# Refining an antibody Fv against a four-helix bundle

The target is a four-helix bundle protein, or possibly one domain of it, from an unclassified Chloroflexota bacterium. All structures and binding effects here are computed, not measured, and may be mistaken.

Target sequence: MPFRFEGLEIWHKAREFSAHIYEVTAKFPQHELYGLANQMNRASNAVALLIAEGAGLDTNALFNHRLGLAVGETFEVVSGSFLALDRKYLTAEKQAEIYEWGDELARKINAFRNTLR

Starting Fv: VH: DVQLQESGPSLVKPSQTLSLTCSVTGDSVSSGLWSWIRKFPGNRLEYMGYVYVGGLIYYNPSLKSRISITRDTSKNQYYLDLNSVTTEDTATYYCANTHKGYWGQGTLVTVSA VL: DIVLTQSPATLSVTPGNSVSLSCRASQSITTSLHWYQQKSHESPRLLIKAASTLMSGIPSRFSGSGSGTDFTLSINSVETEDFGMYFCQQYESEPLTFGGGTKLEIK

A model of the two together, with the target as the first chain:
Amino acid sequence: MPFRFEGLEIWHKAREFSAHIYEVTAKFPQHELYGLANQMNRASNAVALLIAEGAGLDTNALFNHRLGLAVGETFEVVSGSFLALDRKYLTAEKQAEIYEWGDELARKINAFRNTLR
Amino acid sequence: DVQLQESGPSLVKPSQTLSLTCSVTGDSVSSGLWSWIRKFPGNRLEYMGYVYVGGLIYYNPSLKSRISITRDTSKNQYYLDLNSVTTEDTATYYCANTHKGYWGQGTLVTVSA
Amino acid sequence: DIVLTQSPATLSVTPGNSVSLSCRASQSITTSLHWYQQKSHESPRLLIKAASTLMSGIPSRFSGSGSGTDFTLSINSVETEDFGMYFCQQYESEPLTFGGGTKLEIK
Repeated sequence: MPFRFEGLEIWHKAREFSAHIYEVTAKFPQHELYGLANQMNRASNAVALLIAEGAGLDTNALFNHRLGLAVGETFEVVSGSFLALDRKYLTAEKQAEIYEWGDELARKINAFRNTLR
Repeated sequence: DVQLQESGPSLVKPSQTLSLTCSVTGDSVSSGLWSWIRKFPGNRLEYMGYVYVGGLIYYNPSLKSRISITRDTSKNQYYLDLNSVTTEDTATYYCANTHKGYWGQGTLVTVSA
Repeated sequence: DIVLTQSPATLSVTPGNSVSLSCRASQSITTSLHWYQQKSHESPRLLIKAASTLMSGIPSRFSGSGSGTDFTLSINSVETEDFGMYFCQQYESEPLTFGGGTKLEIK
């Protein structure tokens, strides 16, 4: 039987987001491998992981709380992309693309949270 | 329904400064990426530069010493100044948000004595 | 500077037939590529963003594919309204650059 989180659109969208972030951070300078690149990669993974963890909890209130943390991790990725832009690791158009992906993902997670309330 | 509209002179003399205004409705110039792009005779496009959030500026290196892009958030406008123009600067000038696909109608600027 | 080479320069097609337009980058741009259409006396129209994402309001006969250095814009069953210029634009690295364009014209 599939896990509950496998049926969630937001979990699939979080996976796509993380894959995109890894592609972006792979082009960062090597000295960021354990710095900004690592931090952005971890935060991007945490979105999907928090959604999956929340889906396994006993109540909608507990699930909703984990989804709030997932929104926070999404914000952390977007904030990291501004830091990458400051350092010229990516173009403003590429950073704007990440911004829109993060905004859309956060909005979808929050829309799902409203169904739990 | 975002709209961009270029305004400014259609004829500029060599050595003068070309100044254009982009008026934006339906979105704010204080956020997002707002660009100037020109199309030369012969259909060659050149990305001239942009202004982005926090006032971050990019200028194409080929224009670096001649170009200035600024914005006025109270009027919801942003501007192009191109100094010391020559006949080679004759082009149709567009304001745009290329990431979102918003473009003005374009304005032909001819540089001629 | 990343050079985008579009081929062919001119493509003649009978309406109803399908075509593919090529954009080749001088170095990898991952999927950081936009496709535009520009008809006479009009501003550019964004068709495809990020190599393959069809923009809202663009007919489904348009599609984009490719990554790295080789990109294709496909038009299934060309309609008379599709004639005009097509440009690719990369946003992977500065300076931001456009391809030289492909003119799609009636055969």

Binder residues carry HC (heavy chain) or LC (light chain), and all others belong to the target. Numbering runs sequentially along each chain.

The Fv sits mainly on the helix spanning Ala92 to Glu100. CDR-H2 covers Phe82, Leu85 and Ala92, while CDR-H3 and CDR-L3 meet the acidic Glu93, Glu97 and Glu100 between them. The light chain also reaches Lys27 and Lys94. This is the first working design, the reference on which each mutant is built and against which it is judged.

## HC histidine 99 to isoleucine, LC lysine 49 to arginine

HC His99 lies against Ala96, Glu97 and Glu100, hydrogen bonding to the last, while LC Lys49 forms a salt bridge with Glu100. In the prediction, the pair of replacements appears neutral. HC Ile99 keeps nearby packing without the hydrogen bond, and LC Arg49 reaches Trp101 and Glu104, perhaps offsetting the loss. The working design stays.

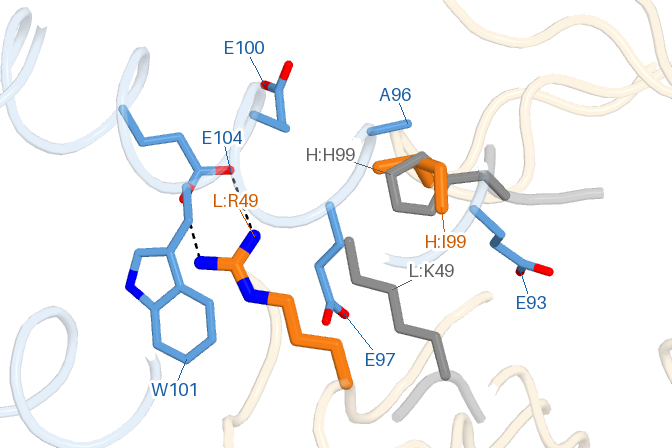
HC His99 to Ile and LC Lys49 to Arg near Glu97, Glu100 and Glu104, with old side chains gray, new ones orange and target residues blue. Throughout, dashed lines are the polar contacts of just the one model drawn; some don't hold up in repeat predictions, and the text doesn't count them.

## HC tyrosine 50 to glutamate, LC serine 28 to alanine

HC Tyr50 rests on Ala92, and LC Ser28 grazes Lys27. Computed binding places this mutant level with the working design, so it is not kept. HC Glu50 only brushes Ala92, suggesting that the ring's packing is dispensable here.

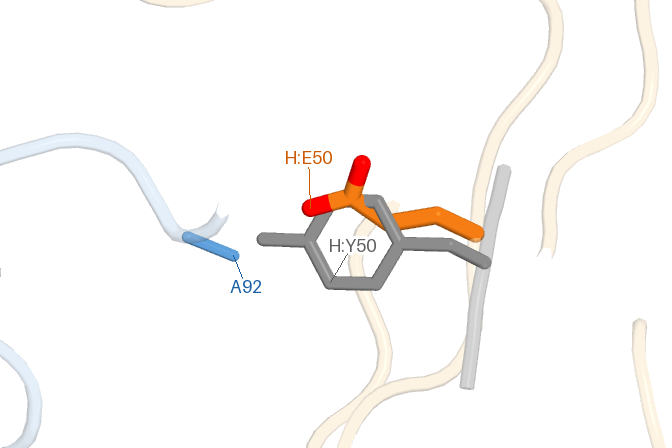
HC Tyr50 to Glu beside Ala92.

## HC leucine 33 to valine, LC tyrosine 91 to arginine

HC Leu33 contacts Ala92 and Glu93. LC Tyr91 lies along Glu93, Lys94 and Glu97, hydrogen bonding to Glu97 and, through backbone, to Thr91. With these replacements, the Fv is predicted to grip far worse, and both are dropped. No reliable pose emerges, so contacts cannot explain the loss, though arginine's apparent match to the glutamates is evidently not enough.

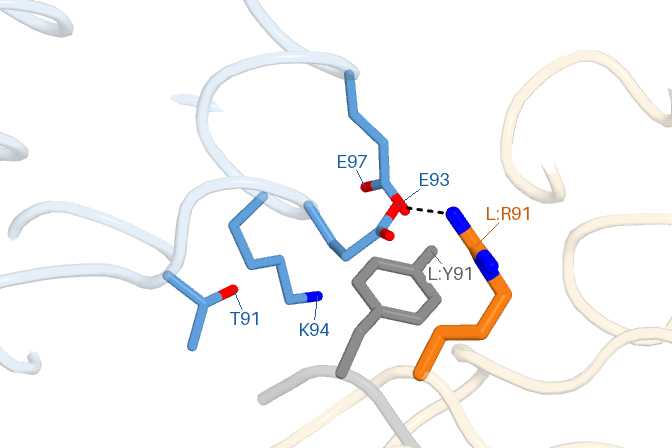
LC Tyr91 to Arg with Thr91, Glu93, Lys94 and Glu97.

## HC threonine 98 to glycine, LC tyrosine 91 to histidine

HC Thr98 hydrogen bonds to Glu93, which LC Tyr91 also touches. Under these replacements, predicted affinity goes down, and neither is kept. LC His91 preserves the tyrosine's contacts, but HC Gly98 makes no lasting contact and HC His99 loses its bond to Glu100. A loosened CDR-H3 is plausible, although neither change is isolated.

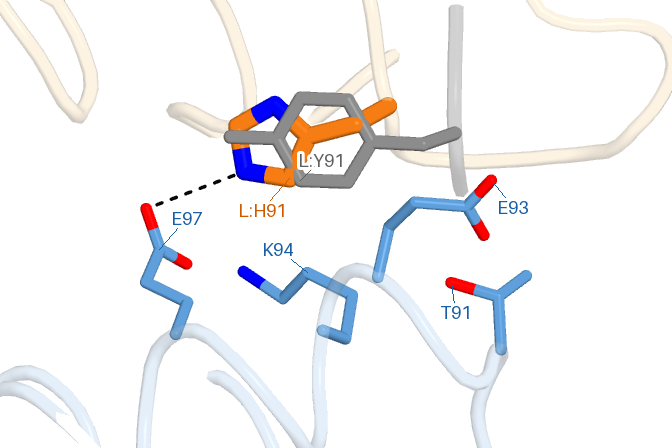
LC Tyr91 to His with Thr91, Glu93, Lys94 and Glu97.

## HC leucine 56 to phenylalanine, LC threonine 31 to isoleucine

HC Leu56 touches Leu85, and LC Thr31 skims Glu23. The modelled effect on binding appears neutral. HC Phe56 extends to Asp86 and LC Ile31 brushes His20, but the extra surface apparently adds little. The working design is unchanged.

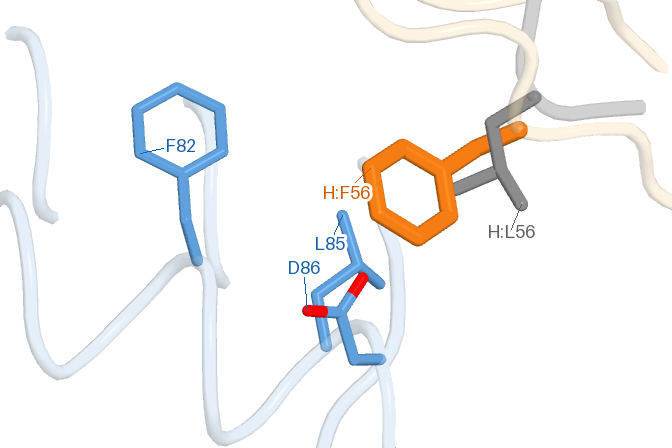
HC Leu56 to Phe near Phe82, Leu85 and Asp86.

## LC serine 32 to tyrosine

LC Ser32 hydrogen bonds to Lys94. The prediction puts this mutant level with the working design, which stays. The ring lies against His20 and Lys94 while LC Glu92 gains a salt bridge to Lys94, probably compensating for the lost bond.

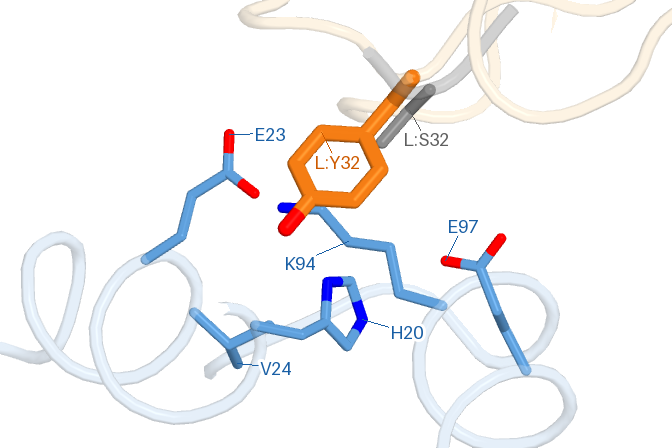
LC Ser32 to Tyr near His20 and Lys94.

## HC lysine 100 to tyrosine, LC tyrosine 91 to tryptophan

HC Lys100 has no stable contact, whereas LC Tyr91 bonds to Glu97. This mutant is expected to hold the target less well and is set aside. LC Trp91 keeps the packing but loses that hydrogen bond, and HC Tyr100 only grazes Glu100. The missing bond, or a positive charge removed near an acidic surface, could be responsible.

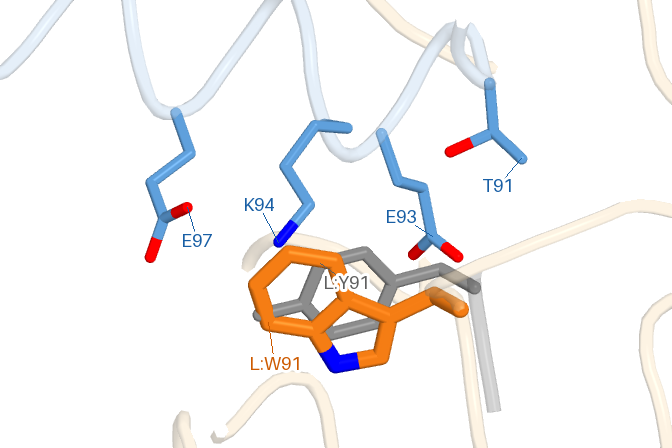
LC Tyr91 to Trp with Thr91, Glu93, Lys94 and Glu97.

## LC leucine 96 to tryptophan

LC Leu96 sits against Thr91. Under this replacement, computed affinity holds steady, and leucine stays. The larger ring also reaches Glu93, whose hydrogen bond passes from HC Thr98 to HC His99, which looks like an even trade.

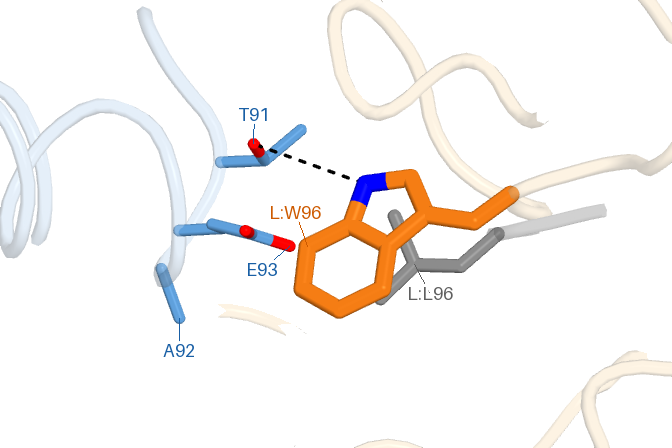
LC Leu96 to Trp beside Thr91, Ala92 and Glu93.

## HC leucine 56 to tyrosine

HC Leu56 contacts only Leu85. In the model, tyrosine appears to boost binding, and this mutant becomes the working design. The ring spans Leu85 and Ala92, and HC Tyr50 gains a bond to the Ala92 backbone, although LC Lys49 loses its salt bridge. Because the phenylalanine mutant gained nothing, the hydroxyl may matter, perhaps by positioning the ring at this partly polar edge.

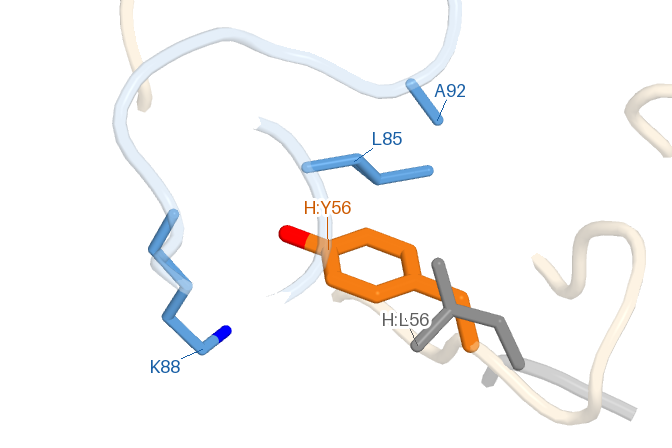
HC Leu56 to Tyr near Leu85, Lys88 and Ala92.

## HC tyrosine 52 to leucine

HC Tyr52 covers Leu85, Ala92 and Ala96 and hydrogen bonds to Gln95. Predicted binding falls far below that of the working design, so tyrosine stays. Leucine reaches only Ala92, which HC Tyr56 stops touching. Small alanines leave a shallow surface that probably needs a broad ring to cover it, and leucine also cannot bond to Gln95.

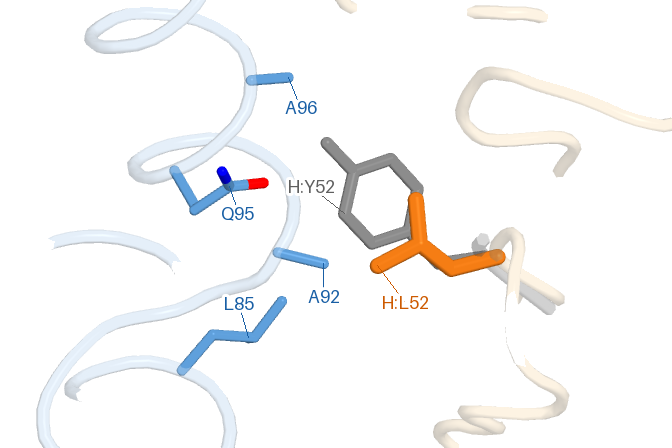
HC Tyr52 to Leu with Leu85, Ala92, Gln95 and Ala96.

## HC histidine 99 to asparagine, LC tyrosine 91 to glutamate

Both original residues contact Glu93 and Glu97, and HC His99 also meets Ala96 and Glu100. With this pair, the modelled grip is much weaker, and the mutant is discarded. HC Asn99 retains only Ala96, while LC Glu91 puts negative charge beside Glu93 and Glu97. Repulsion and lost packing probably both contribute.

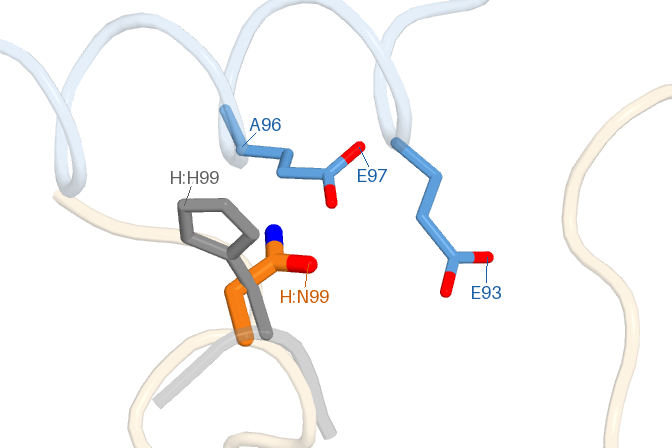
HC His99 to Asn near Glu93, Ala96 and Glu97, with the old binder laid onto the new pose.

## LC serine 93 to asparagine

LC Ser93 lightly touches Thr91. Under this replacement, expected affinity is about the same, and serine stays. Asparagine only skims Lys27 and Thr91, as suits a peripheral position.

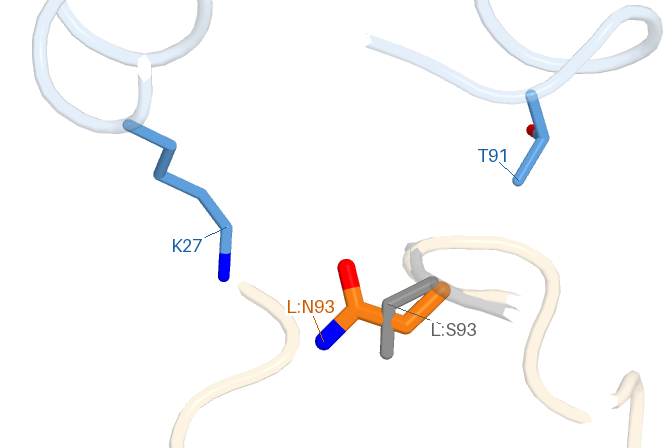
LC Ser93 to Asn near Lys27 and Thr91.

## LC serine 28 to phenylalanine

LC Ser28 now makes a backbone hydrogen bond with Lys27. Phenylalanine appears neutral in the prediction and is not kept. The bond survives, presumably because it does not depend on this side chain.

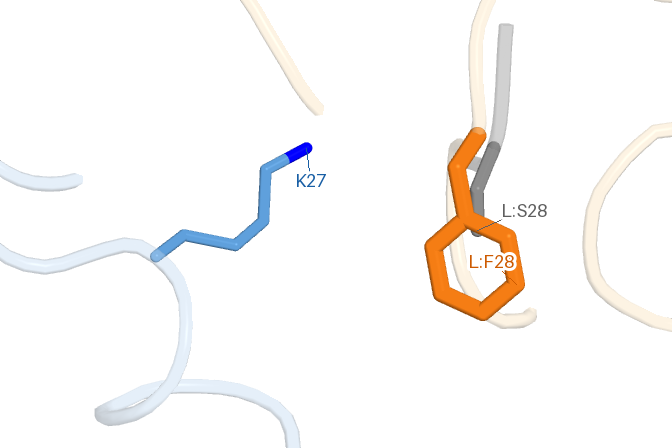
LC Ser28 to Phe beside Lys27.

## LC glutamate 92 to aspartate, LC glutamate 94 to asparagine

LC Glu92 now forms salt bridges with Lys27 and Lys94, and LC Glu94 brushes Lys88 and Thr91. Computed binding places this mutant above the working design, which it replaces. LC Asp92 keeps only the Lys27 bridge and LC Asn94 grazes Thr91, while HC Tyr56 shifts from Ala92 to hydrogen bond with Asp86. That shift, or less negative charge near an acidic helix, may explain the gain, but neither replacement can be credited alone.

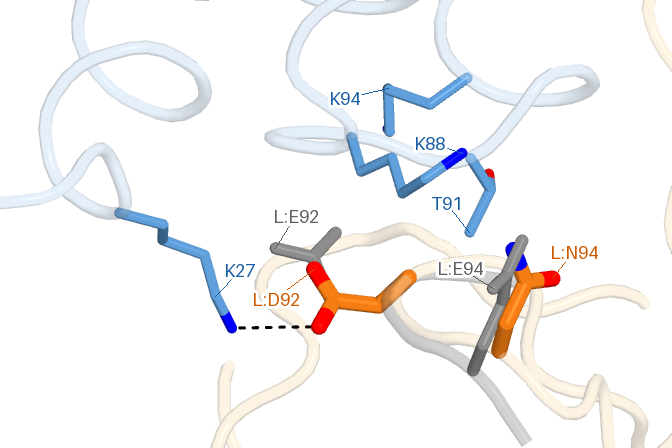
LC Glu92 to Asp and LC Glu94 to Asn near Lys27, Lys88, Thr91 and Lys94.

## HC serine 31 to threonine, LC leucine 96 to glutamine

HC Ser31 makes no lasting contact, and LC Leu96 rests on Thr91. The mutant is predicted to grip about as well, so the working design stays. HC Thr31 remains unengaged and LC Gln96 only brushes Glu93, suggesting that the Thr91 packing contributes little.

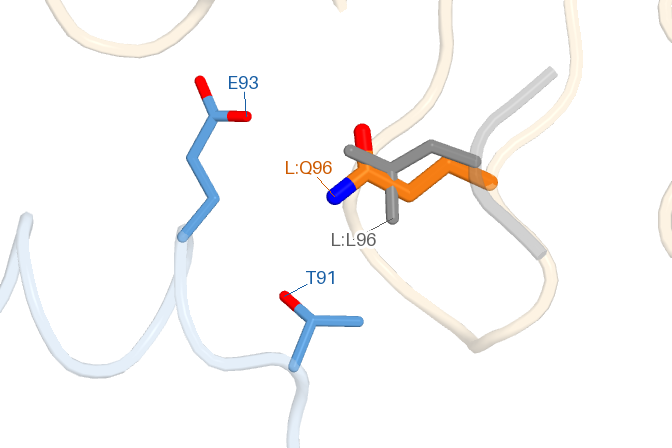
LC Leu96 to Gln near Thr91 and Glu93.

## HC valine 53 to leucine

HC Val53 now just grazes Phe82. With leucine, modelled affinity holds steady, and valine stays. The longer side chain does pack against Phe82, but perhaps too near the rim to matter.

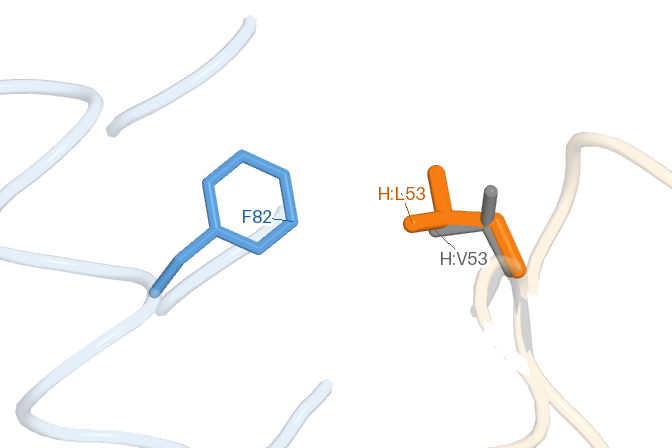
HC Val53 to Leu beside Phe82.

## HC threonine 98 to tyrosine, LC serine 32 to glutamine

HC Thr98 hydrogen bonds to Glu93, and LC Ser32 to Lys94. In the prediction, these replacements appear to compromise binding severely, and both are dropped. Each bond gives way to packing, and HC His99 loses its backbone bond to Glu93 and its contact with Glu97. Since LC position 32 tolerated tyrosine earlier, crowding of CDR-H3 is the likelier, though unproven, cause.

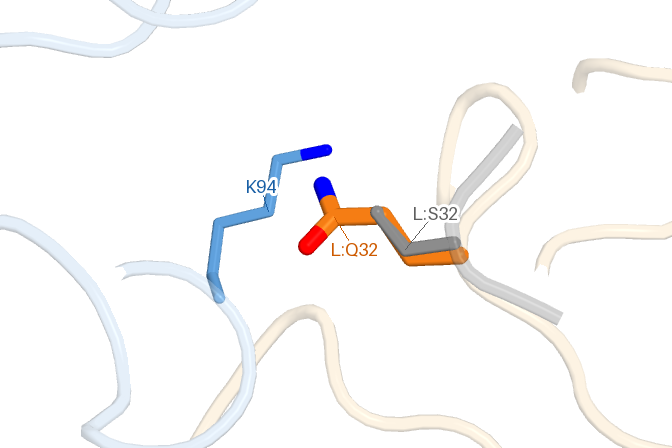
LC Ser32 to Gln beside Lys94.

## HC valine 53 to tyrosine

HC Val53 still has only glancing contact with Phe82. The prediction sets this mutant level with the working design, and it is not kept. Like leucine, tyrosine packs against Phe82 without evident benefit.

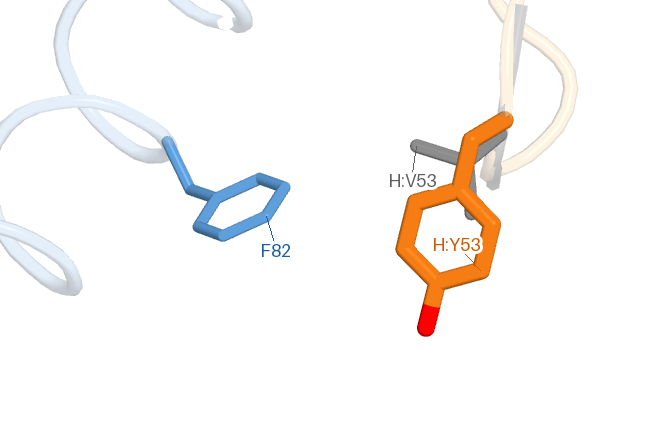
HC Val53 to Tyr beside Phe82.

## The resulting design and what the target wants

The best design carries HC leucine 56 to tyrosine, LC glutamate 92 to aspartate and LC glutamate 94 to asparagine. It is predicted to bind better than the starting Fv, with a confidently modelled interface.

Final Fv: VH: DVQLQESGPSLVKPSQTLSLTCSVTGDSVSSGLWSWIRKFPGNRLEYMGYVYVGGYIYYNPSLKSRISITRDTSKNQYYLDLNSVTTEDTATYYCANTHKGYWGQGTLVTVSA VL: DIVLTQSPATLSVTPGNSVSLSCRASQSITTSLHWYQQKSHESPRLLIKAASTLMSGIPSRFSGSGSGTDFTLSINSVETEDFGMYFCQQYDSNPLTFGGGTKLEIK

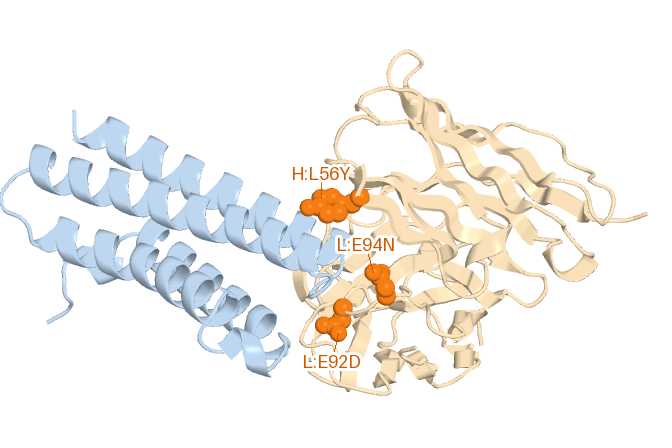
The final complex, with the target pale blue, the binder pale orange and side chains that differ from the start as orange spheres.

The predictions favor aromatic rings with polar tips over the patch around Leu85 and Ala92. HC Tyr52, which bonds to Gln95, has the clearest support, and HC Tyr56 extends the cover toward Asp86.

Along Glu93, Glu97 and Glu100, they favor hydrogen bond donors that fit closely: tyrosine at LC 91 and a small threonine at HC 98, with HC His99 and HC Lys100 meeting Glu100. Every mutant altering LC 91 or HC 98 fares worse, though each carries a second replacement. At the light chain's edge, they favor LC Asp92 facing Lys27 together with an uncharged LC Asn94.

The modelled results argue against shrinking HC Tyr52, placing an acid among the target's glutamates, or putting glycine or a bulky ring at HC 98. Extra bulk at HC 53, LC 28, LC 32 or LC 96 is tolerated but brings no predicted gain.